The site on this bacterial ferrous iron transport protein A mixes hydrophobic side chains with charged ones, on strands flanked by helices and loops. An antibody Fv must cover the nonpolar surface without leaving nearby charges or backbone groups short of partners. All structures here, and all gains, losses and ties, are computed rather than measured.

Target: MTQPEITLDQIRSGRTVRVVRIAGGWGIQQRLNQLGIHPADRIEVLRNGILGGPVLIRTHGIDMALGRGMARHVAVTADASKSGKPEADV

Starting Fv: VH: EVKLQESGPSLVKPSQTLSLTCSVTGDTSSIERLSWIRQFPGNRLEYMGFVSKSGKTFYNPSLKSRISITRDTSKNQYYLDLNSVTTEDTAVYYCANGSLSYWGQGTTVTVSS VL: DIELTQSPATLSVTPGNSVSISCRASQSLDQPGVVAPLFWYQQKSHESPRLLIKYVYILESGIPSRFSGSGSGTDFTLSINSVETEDLAVYFCQQSRQLPYTFGGGTKLEIK

Folding the sequences together gives this model.
């Protein structure tokens, strides 16, 4: 039985999640791959704005401001782990 | 919170090596990269380079042959060495985290005979 | 290196008026799916730079809402609505699109 997946744009600030899969067409998958976002990656959500702004994330020691349209294509495991200390390392 | 503080000599003679220390206190584990930036008289800022937790470095090509950035993990200290200085290396030197959101107070270094 | 050119170099303003500071990059800072890594800093006399705005338009925590940012590609703007006397400072843009990171030459805001 398949449950609805949670996507990166739905993850609150300070949470760390793991990428389960990348949804979407060829172009979306290529762009996320070029950004270094792959299945099994851990992603720390540094800031997720309430009003639909970009999602600030950290992965592989690199920070980026990921557009919400792109973030909706990143299916993640809802992990109870949190970080209350956003630290950006570009 | 994390705090950054630069220390070292305020006067260095031409041709010597400038050596500075950045001391990190507070949440030291949150530093993924430690960066050095300098500010010349007249306000121009120059990014010098970084060292990461894993020991990976980047040096601005303008400084590559003269610069070394290192860390001592047991002391939560980071070091800048700049060889063969001239009066053009006179600046305020800052350490900062990788995103440049936390800066030290800066330390003024004058290169003069 | 990506060169950042700020204009004007100096700006004088009466408190309560609004100002804009321009930052132009020598090449586009855009990247598909992400917001351009363009940042704005404020530096008051005898202080280190203070981060104001991240990723073009995202205010750093604790920064007054009279500060805002906009732009894309090569052209970016810092706006200060209703300038206050405490805003006397030099303002810098900074890019993290590629190493080495670079800063604009600064804009000195003077209060009349």
């Amino acid at each position: 039985m398949t449950q609805p997946e949670i996507t990166l744009d739905q993850i609150r600030s300070g949470r760390t999640v793991r990428v389960v899969r990348i949804a979407g067409g060829w172009g979306i998958q290529q762009r996320l791959n070029q950004l270094g976002i792959h299945p099994a990656d851990r992603i720390e959500v540094l800031r997720n704005g309430i009003l639909g702004g970009p999602v600030l994330i950290r992965t592989h020691g690199i920070d980026m401001a990921l557009g919400r349209g792109m973030a909706r294509h990143v299916a993640v495991t809802a992990d109870a782990s949190k970080s209350g200390k956003p630290e950006a390392d570009v | 919170e994390v705090k950054l503080q630069e220390s070292g000599p305020s006067l260095v003679k031409p041709s010597q090596t400038l050596s500075l220390t950045c001391s990190v206190t507070g949440d030291t584990s949150s530093i993924e990269r430690l960066s050095w930036i300098r500010q010349f008289p007249g306000n121009r800022l120059e990014y010098m380079g970084f060292v990461s937790k894993s020991g990976k470095t980047f040096y601005n090509p303008s400084l590559k042959s003269r610069i070394s950035i290192t860390r001592d993990t047991s002391k939560n200290q980071y070091y800048l060495d700049l060889n063969s200085v001239t009066t053009e290396d006179t600046a305020v030197y800052y350490c900062a985290n990788g995103s440049l959101s936390y800066w030290g107070q800066g330390t003024t270094v004058t290169v003069s005979s | 290196d990506i060169e950042l050119t700020q204009s004007p170099a100096t700006l004088s303003v009466t408190p309560g008026n609004s100002v804009s500071i321009s930052c132009r990059a020598s090449q586009s800072l855009d990247q598909p799916g992400v917001v351009a890594p363009l940042f704005w800093y404020q530096q008051k006399s005898h202080e280190s730079p203070r981060l104001l705005i991240k990723y073009v338009y995202i205010l750093e925590s604790g920064i007054p809402s009279r500060f805002s940012g906009s732009g894309s590609g090569t052209d970016f703007t810092l706006s200060i609505n209703s300038v206050e006397t405490e805003d006397l400072a030099v303002y810098f843009c900074q890019q993290s699109r590629q190493l080495p990171y670079t800063f604009g030459g600064g804009t000195k805001l003077e209060i009349k």

H: and L: mark the binder's heavy and light chains, and unprefixed residues belong to the target. Numbering is sequential along each chain, not by an antibody scheme. The parent is the best design so far.

At the start, CDR-L1 forms backbone-to-backbone hydrogen bonds from L:Gly33 to Gly67 and from L:Val35 to Ala65. CDR-L2 lies against Pro54, Leu56, Met64 and Ala65.

## Trial 1: CDR-H1

With H:Ile31 to Val and H:Arg33 to Ile, predicted affinity comes out behind the parent's. H:Ile31 has no steady contact, whereas H:Arg33 forms a salt bridge with Asp89, near the target's C-terminus. Isoleucine cannot supply that charge, which may contribute, but the variant has no reliable pose to inspect.

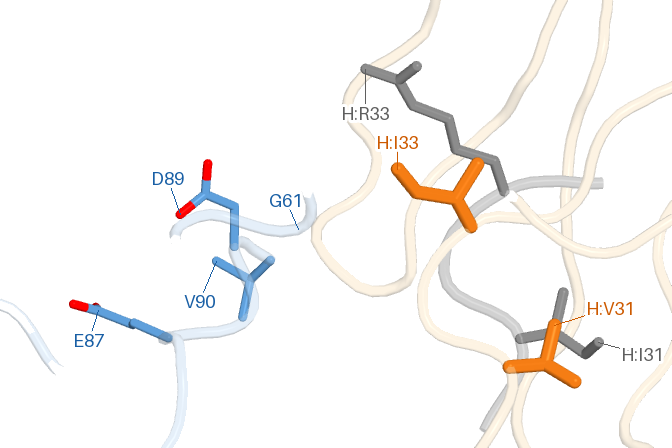
H:Arg33 to Ile and H:Ile31 to Val near Gly61 and Asp89, with old side chains gray, new ones orange and target residues blue. Throughout, dashed lines are the polar contacts of just the one model drawn; only those that persist from model to model count as bonds in the text.

## Trial 2: CDR-L2

The form carrying L:Tyr55 to Phe and L:Ile58 to Leu is predicted to grip the target far more tightly. L:Phe55 keeps the tyrosine's packing on Leu56, Met64 and Ala65 and adds Asp63. L:Leu58 only grazes Arg47 and Pro54, where isoleucine packs against Pro54, and L:Leu59 gains a backbone hydrogen bond to Arg47. Removing the hydroxyl may let the ring settle on a largely nonpolar patch, although neither substitution is tested alone. Both enter the parent.

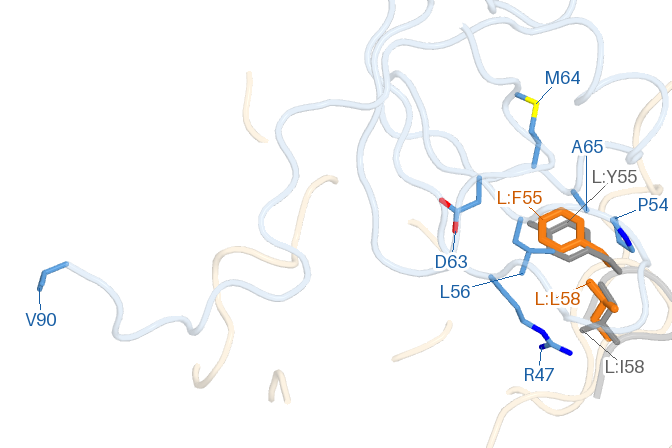
L:Tyr55 to Phe and L:Ile58 to Leu with Arg47, Pro54, Leu56 and Met64.

## Trial 3: CDR-L1 and the CDR-L2 region

For predicted binding, combining L:Gly33 to Tyr, L:Lys54 to Tyr, L:Phe55 to Tyr and L:Tyr57 to Trp is strongly detrimental. No dependable pose emerges. In the parent, L:Gly33 bonds to Gly67, framework residue L:Lys54 sits near the like-charged Arg47, and L:Tyr57 rests on Pro54. The added aromatic bulk may crowd this surface, outweighing any relief of charge repulsion.

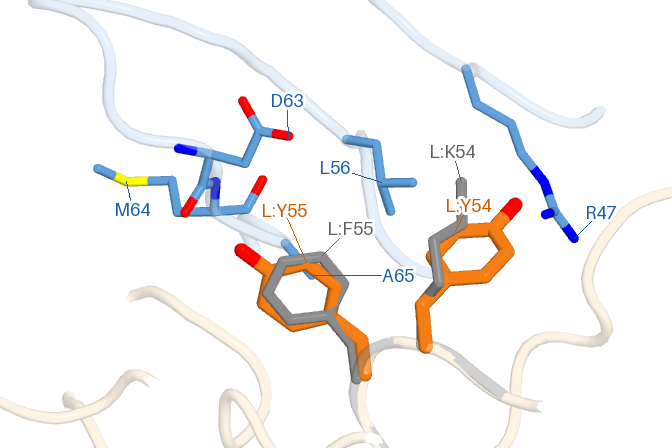
L:Phe55 to Tyr and L:Lys54 to Tyr, laid onto the parent's pose, with Arg47, Leu56 and Met64.

## Trial 4: CDR-L2

The predicted affinity of the L:Phe55 to Trp, L:Leu58 to Lys variant falls far behind, and its placement is uncertain. Tryptophan puts a larger ring on the patch that phenylalanine covers, while lysine brings a positive charge toward Arg47. Either could be responsible.

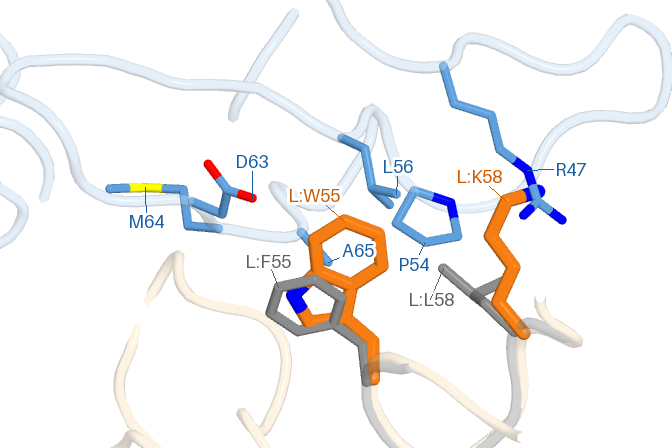
L:Phe55 to Trp and L:Leu58 to Lys, superimposed on the parent's pose, with Arg47, Pro54 and Leu56.

## Trial 5: CDR-H1, CDR-H3 and CDR-L1

With H:Arg33 to Phe, H:Ser99 to Gly, L:Gln31 to Glu and L:Val34 to Ala, the binder is expected to hold much less tightly. In the parent, H:Arg33 now lies against Ile62, H:Ser99 meets Asp63, and L:Gln31 brushes Leu35. L:Val34 spans Leu35, Met64, Ala65 and Leu66, so shortening it plausibly sacrifices hydrophobic packing. No reliable pose is available to confirm this.

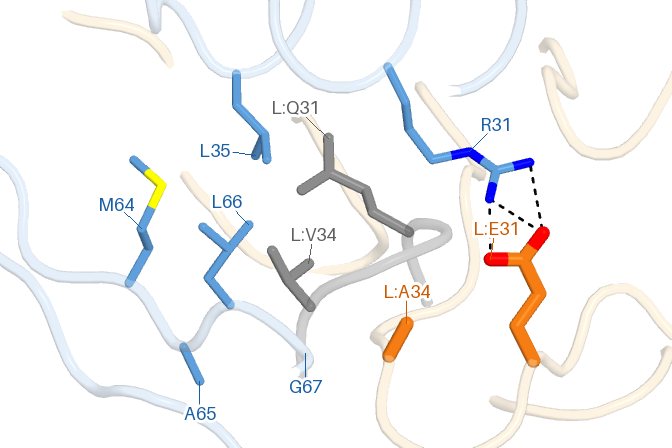
L:Val34 to Ala and L:Gln31 to Glu near Arg31, Leu35, Met64 and Leu66.

## Trial 6: CDR-H1 and CDR-L2

Pairing H:Arg33 to Met with L:Leu58 to Gln is highly detrimental to modelled binding and leaves the pose unresolved. Methionine could in principle pack on Ile62 as arginine does, and L:Leu58 has only light contacts to lose. The contacts do not explain so large a drop.

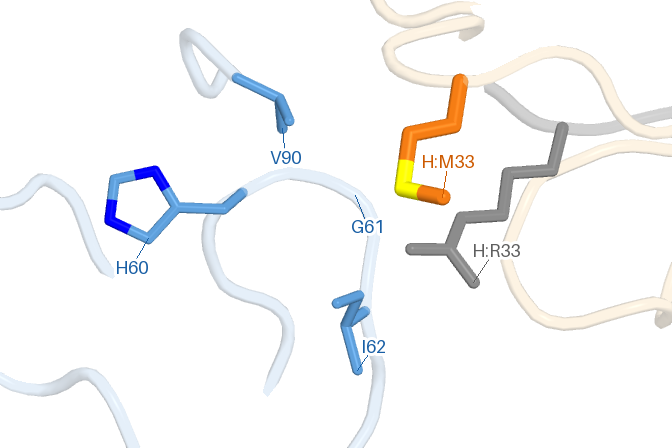
H:Arg33 to Met beside His60, Gly61 and Ile62.

## Trial 7: CDR-L1 and CDR-L2

For L:Pro32 to Lys with L:Leu58 to Met, computed affinity comes out about even. Proline's packing on Arg31 gives way to glancing lysine contacts with Arg31 and Leu35. Methionine packs against Pro54 and Ala65, and L:Gln31 settles onto Leu35. Gains and losses may cancel, and the parent is retained.

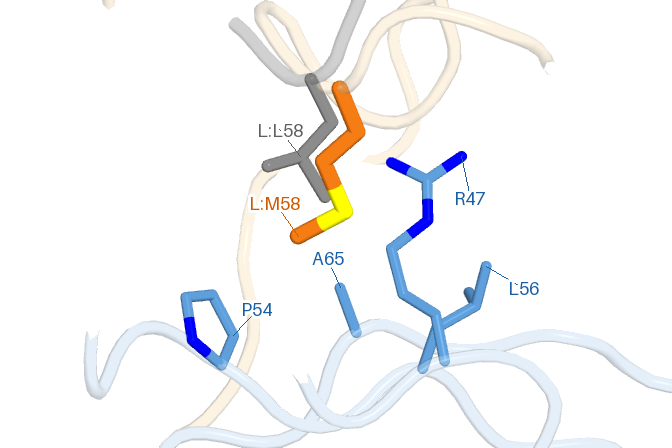
L:Leu58 to Met with Arg47, Pro54, Leu56 and Ala65.

## Trial 8: CDR-H3 and CDR-L2

The H:Ser99 to Asp, L:Leu59 to Pro form is predicted to bind far less tightly. Aspartate gains a salt bridge with Arg58 but presses against the like-charged Asp63, which may cost more than the bridge returns. Proline keeps the backbone hydrogen bond to Arg47, though it may strain the loop. New contacts of H:Ser52 with Asp89 and H:Lys56 with Val90 do not compensate.

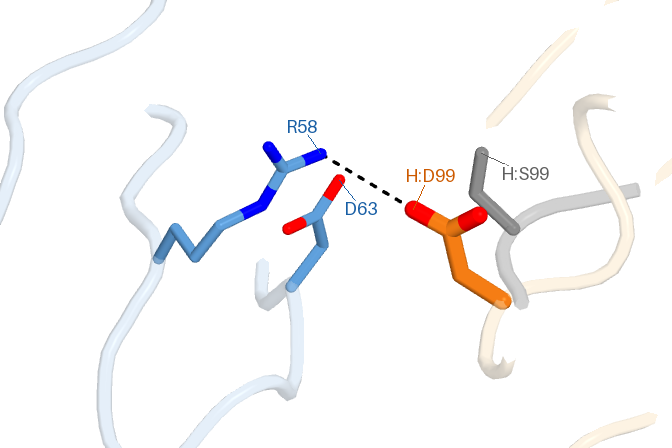
H:Ser99 to Asp with Arg58 and Asp63.

## Trial 9: CDR-H3 and CDR-L2

Together, H:Ser99 to Phe and L:Leu58 to Val are predicted to harm binding severely, and no trustworthy pose results. A large nonpolar ring seems poorly suited to serine's place against Asp63, while the shorter valine may not reach Pro54. Their effects cannot be separated.

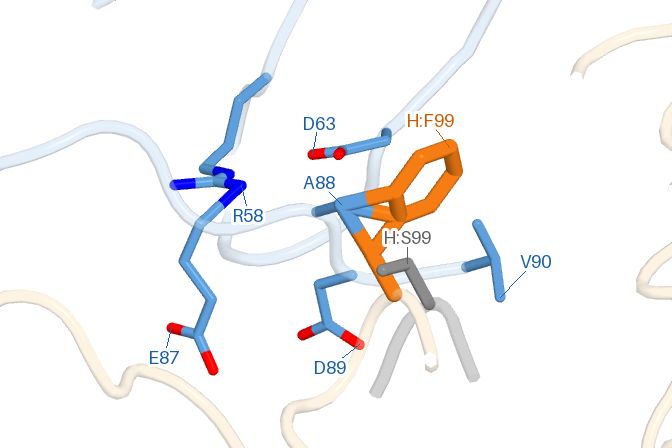
H:Ser99 to Phe with Arg58, Asp63 and Glu87 through Val90.

## Trial 10: CDR-L1 and the CDR-L2 region

With L:Gly33 to Leu, L:Lys54 to Arg, L:Phe55 to Val and L:Leu59 to Ile, expected affinity trails the parent's by a wide margin. The variant cannot be placed reliably. Leucine adds bulk at the backbone bond to Gly67, and valine removes the ring covering Leu56 and Met64; both are plausible liabilities. Arginine preserves the like charge near Arg47, and position 59 engages Arg47 through its backbone.

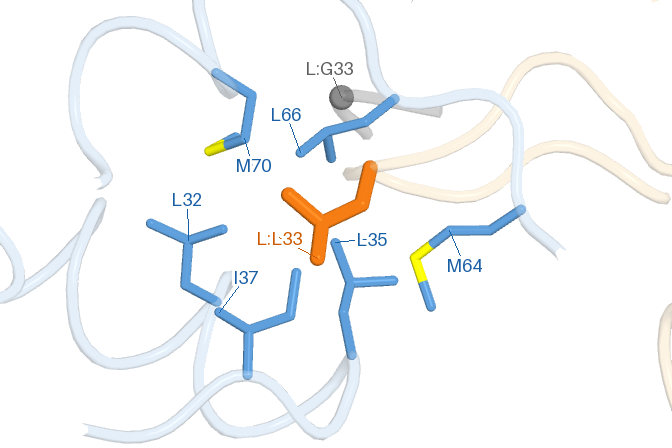
L:Gly33 to Leu, overlaid on the parent's pose, with Leu35, Leu66 and Met70.

## Trial 11: CDR-H1, CDR-L1 and CDR-L3

The binder carrying H:Arg33 to Ile, L:Asp30 to Phe, L:Ala36 to Ser and L:Leu99 to Gln is modelled to grip more tightly. H:Ile33 keeps the contact with Ile62 and adds Gly61, a sensible match for a branched hydrophobic side chain. The light-chain positions have no steady contacts before or after, but indirect effects remain possible. Unlike in trial 1, isoleucine replaces an arginine with no salt bridge to lose, which may explain the different outcome. All four substitutions are carried forward.

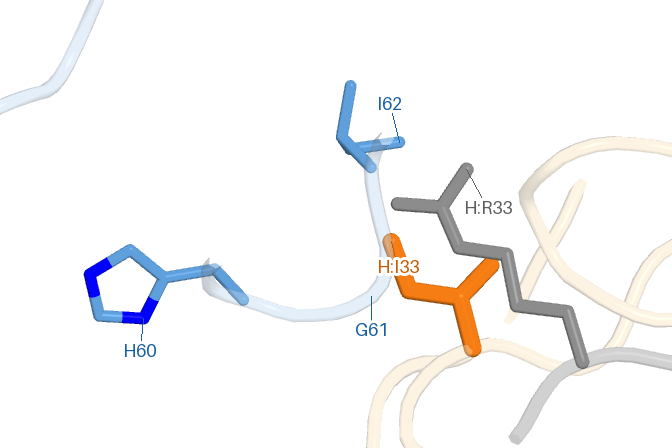
H:Arg33 to Ile alongside His60, Gly61 and Ile62.

## Trial 12: CDR-H3 and CDR-L2

For computed binding, H:Ser99 to Arg with L:Phe55 to Trp is markedly detrimental. The parent's serine hydrogen-bonds to both Arg58 and Asp63. Arginine forms a salt bridge with Asp63 but approaches the like-charged Arg58, mirroring aspartate's conflict in trial 8. Tryptophan keeps phenylalanine's partners, yet H:Glu32 loses Gly61 and H:Ile33 loses Gly61 and Ile62, suggesting that added bulk displaces CDR-H1.

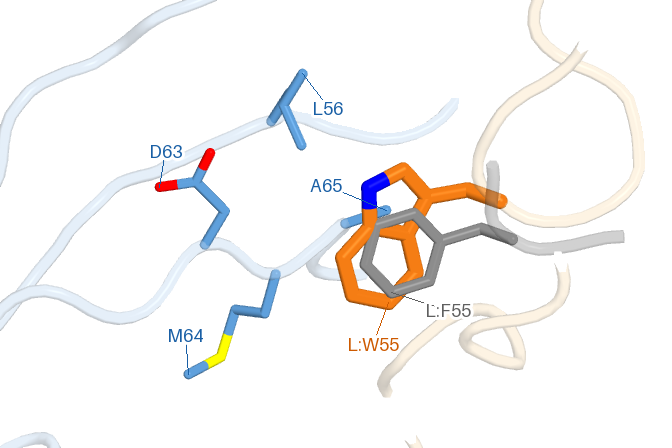
L:Phe55 to Trp with Leu56, Asp63, Met64 and Ala65.

## Trial 13: CDR-H1 and CDR-L2

The modelled affinity of the H:Glu32 to Thr, L:Phe55 to Asn variant is far below the parent's. Threonine trades packing on His60 and Gly61 for a hydrogen bond to the Gly61 backbone. Asparagine retains only Ala65, and L:Val34 loses Met64, although L:Lys54 reaches Leu56. A small polar side chain probably leaves the hydrophobic patch poorly covered.

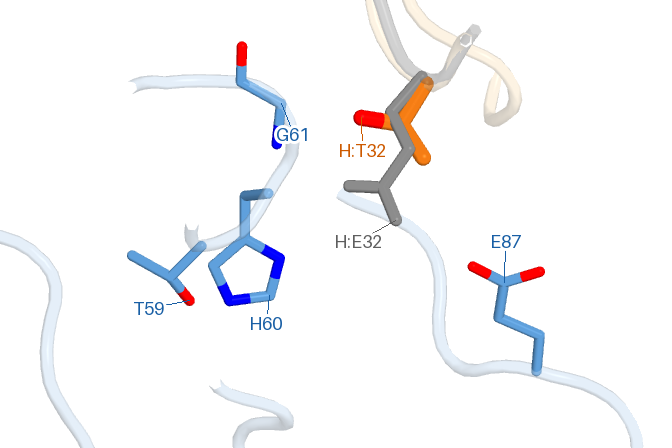
H:Glu32 to Thr near Thr59, His60 and Gly61.

## Trial 14: CDR-H2 and CDR-L2

With H:Ser52 to Arg and L:Glu60 to Asp, the Fv is expected to hold the target more tightly. Serine has no steady contact, whereas the longer arginine donates a hydrogen bond to the His60 backbone. Position 60 of the light chain makes no steady contact in either form. The new bond is the likelier cause, though it is not isolated. Both substitutions join the parent.

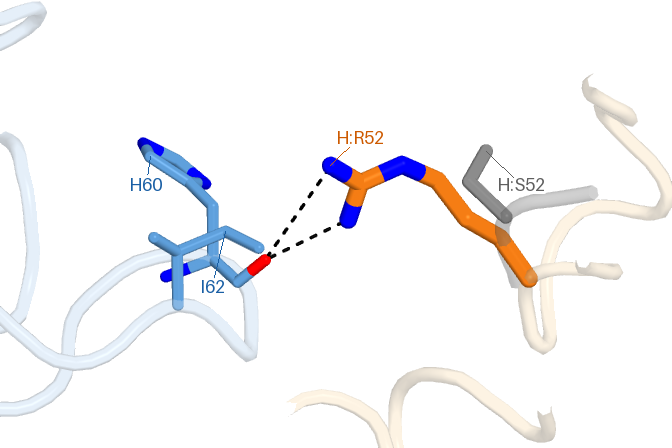
H:Ser52 to Arg with His60 and Ile62.

## Trial 15: CDR-H1 and CDR-L2

Combining H:Asp27 to Arg with L:Phe55 to Leu is strongly unfavorable for predicted binding. Neither residue at H:27 steadily touches the target. Leucine holds Met64 and Ala65 but gives up Leu56 and Asp63, while L:Val34 loses Ala65 and Leu66. Hydrophobicity alone appears insufficient at L:55, where the flat ring may also help seat CDR-L1.

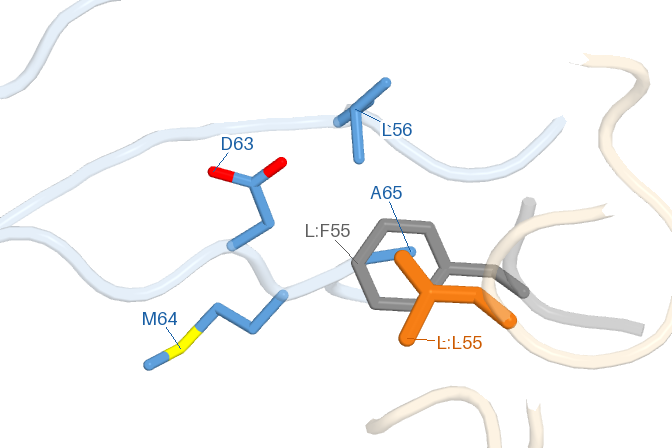
L:Phe55 to Leu with Leu56, Asp63, Met64 and Ala65.

## Trial 16: CDR-H1 and CDR-L1

For H:Asp27 to Asn with L:Gly33 to Ala, predicted affinity is roughly level with the parent's. H:27 still lacks a steady contact. Alanine preserves the backbone bond to Gly67 and adds packing on Arg31 and Met70. A methyl group thus seems to fit, though without a net gain, and the parent stands.

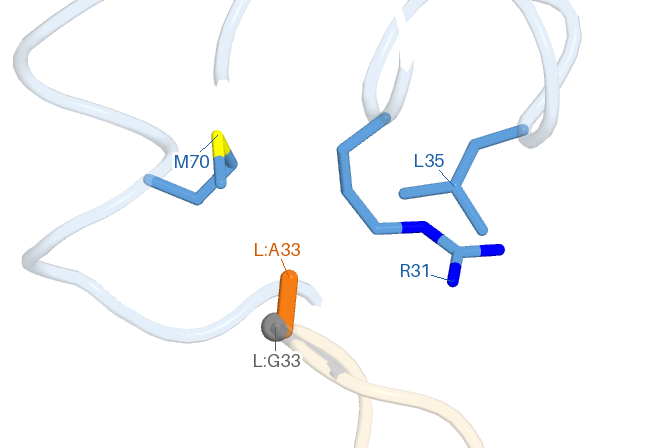
L:Gly33 to Ala near Arg31, Leu35 and Met70.

## Trial 17: CDR-H1 and CDR-L2

The H:Glu32 to Arg, L:Phe55 to Trp form is computed to grip far less tightly. Arginine keeps Gly61 but exchanges His60 for Glu87. Tryptophan again retains phenylalanine's partners, while L:Val34 loses Ala65 and Leu66. As in trial 12, contacts disappear elsewhere, consistent with an oversized ring shifting the interface.

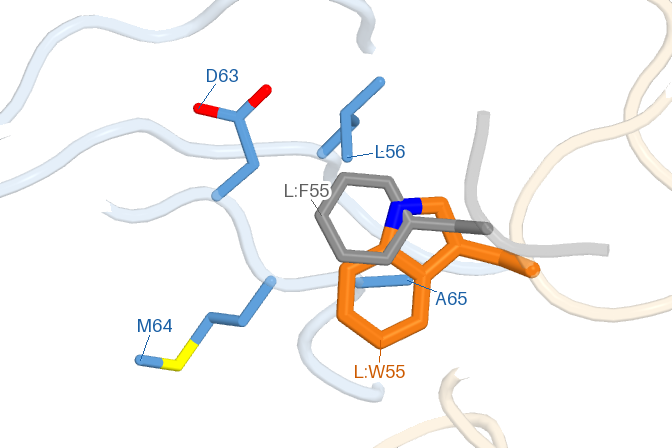
L:Phe55 to Trp against Leu56, Asp63, Met64 and Ala65.

## What the target wants

The best design comes from trial 14 and combines the substitutions of trials 2, 11 and 14. Its interface is modelled with confidence, and its predicted binding far exceeds that of the start.

Final Fv: VH: EVKLQESGPSLVKPSQTLSLTCSVTGDTSSIEILSWIRQFPGNRLEYMGFVRKSGKTFYNPSLKSRISITRDTSKNQYYLDLNSVTTEDTAVYYCANGSLSYWGQGTTVTVSS VL: DIELTQSPATLSVTPGNSVSISCRASQSLFQPGVVSPLFWYQQKSHESPRLLIKFVYLLDSGIPSRFSGSGSGTDFTLSINSVETEDLAVYFCQQSRQQPYTFGGGTKLEIK

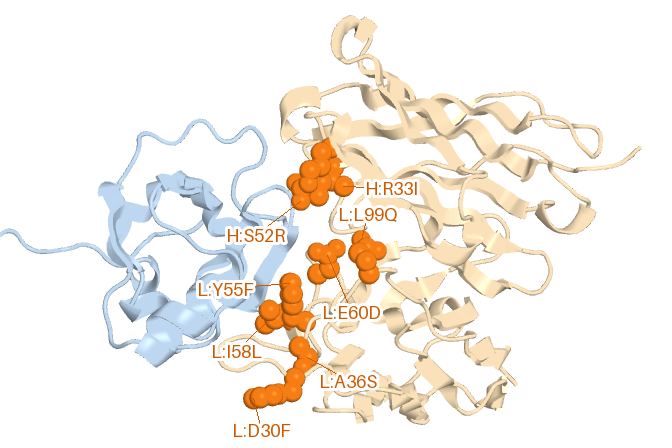
The final complex, with the target pale blue, the binder pale orange and side chains that differ from the start as orange spheres.

The predictions favor a hydrophobic light-chain center held by backbone hydrogen bonds. L:Phe55 and L:Val34 cover the surface formed by Leu35, Leu56, Met64, Ala65 and Leu66, while L:Gly33, L:Val35 and L:Leu59 bond to Gly67, Ala65 and Arg47. L:Tyr57 and L:Leu58 rest on Pro54. Phenylalanine is preferred at L:55, where every replacement appears in a much poorer variant, though always alongside other substitutions. L:33 appears to need glycine or alanine, and L:58 a nonpolar residue such as leucine or methionine.

On the heavy chain, the predictions favor H:Glu32 and H:Ile33 packed along His60 to Ile62, and a long hydrogen-bond donor at H:52 reaching the His60 backbone. H:99 seems best as a small, neutral, polar residue between Arg58 and Asp63. They argue against either charge at H:99, bulk at L:33, and any change at L:55 that gives up the ring or enlarges it.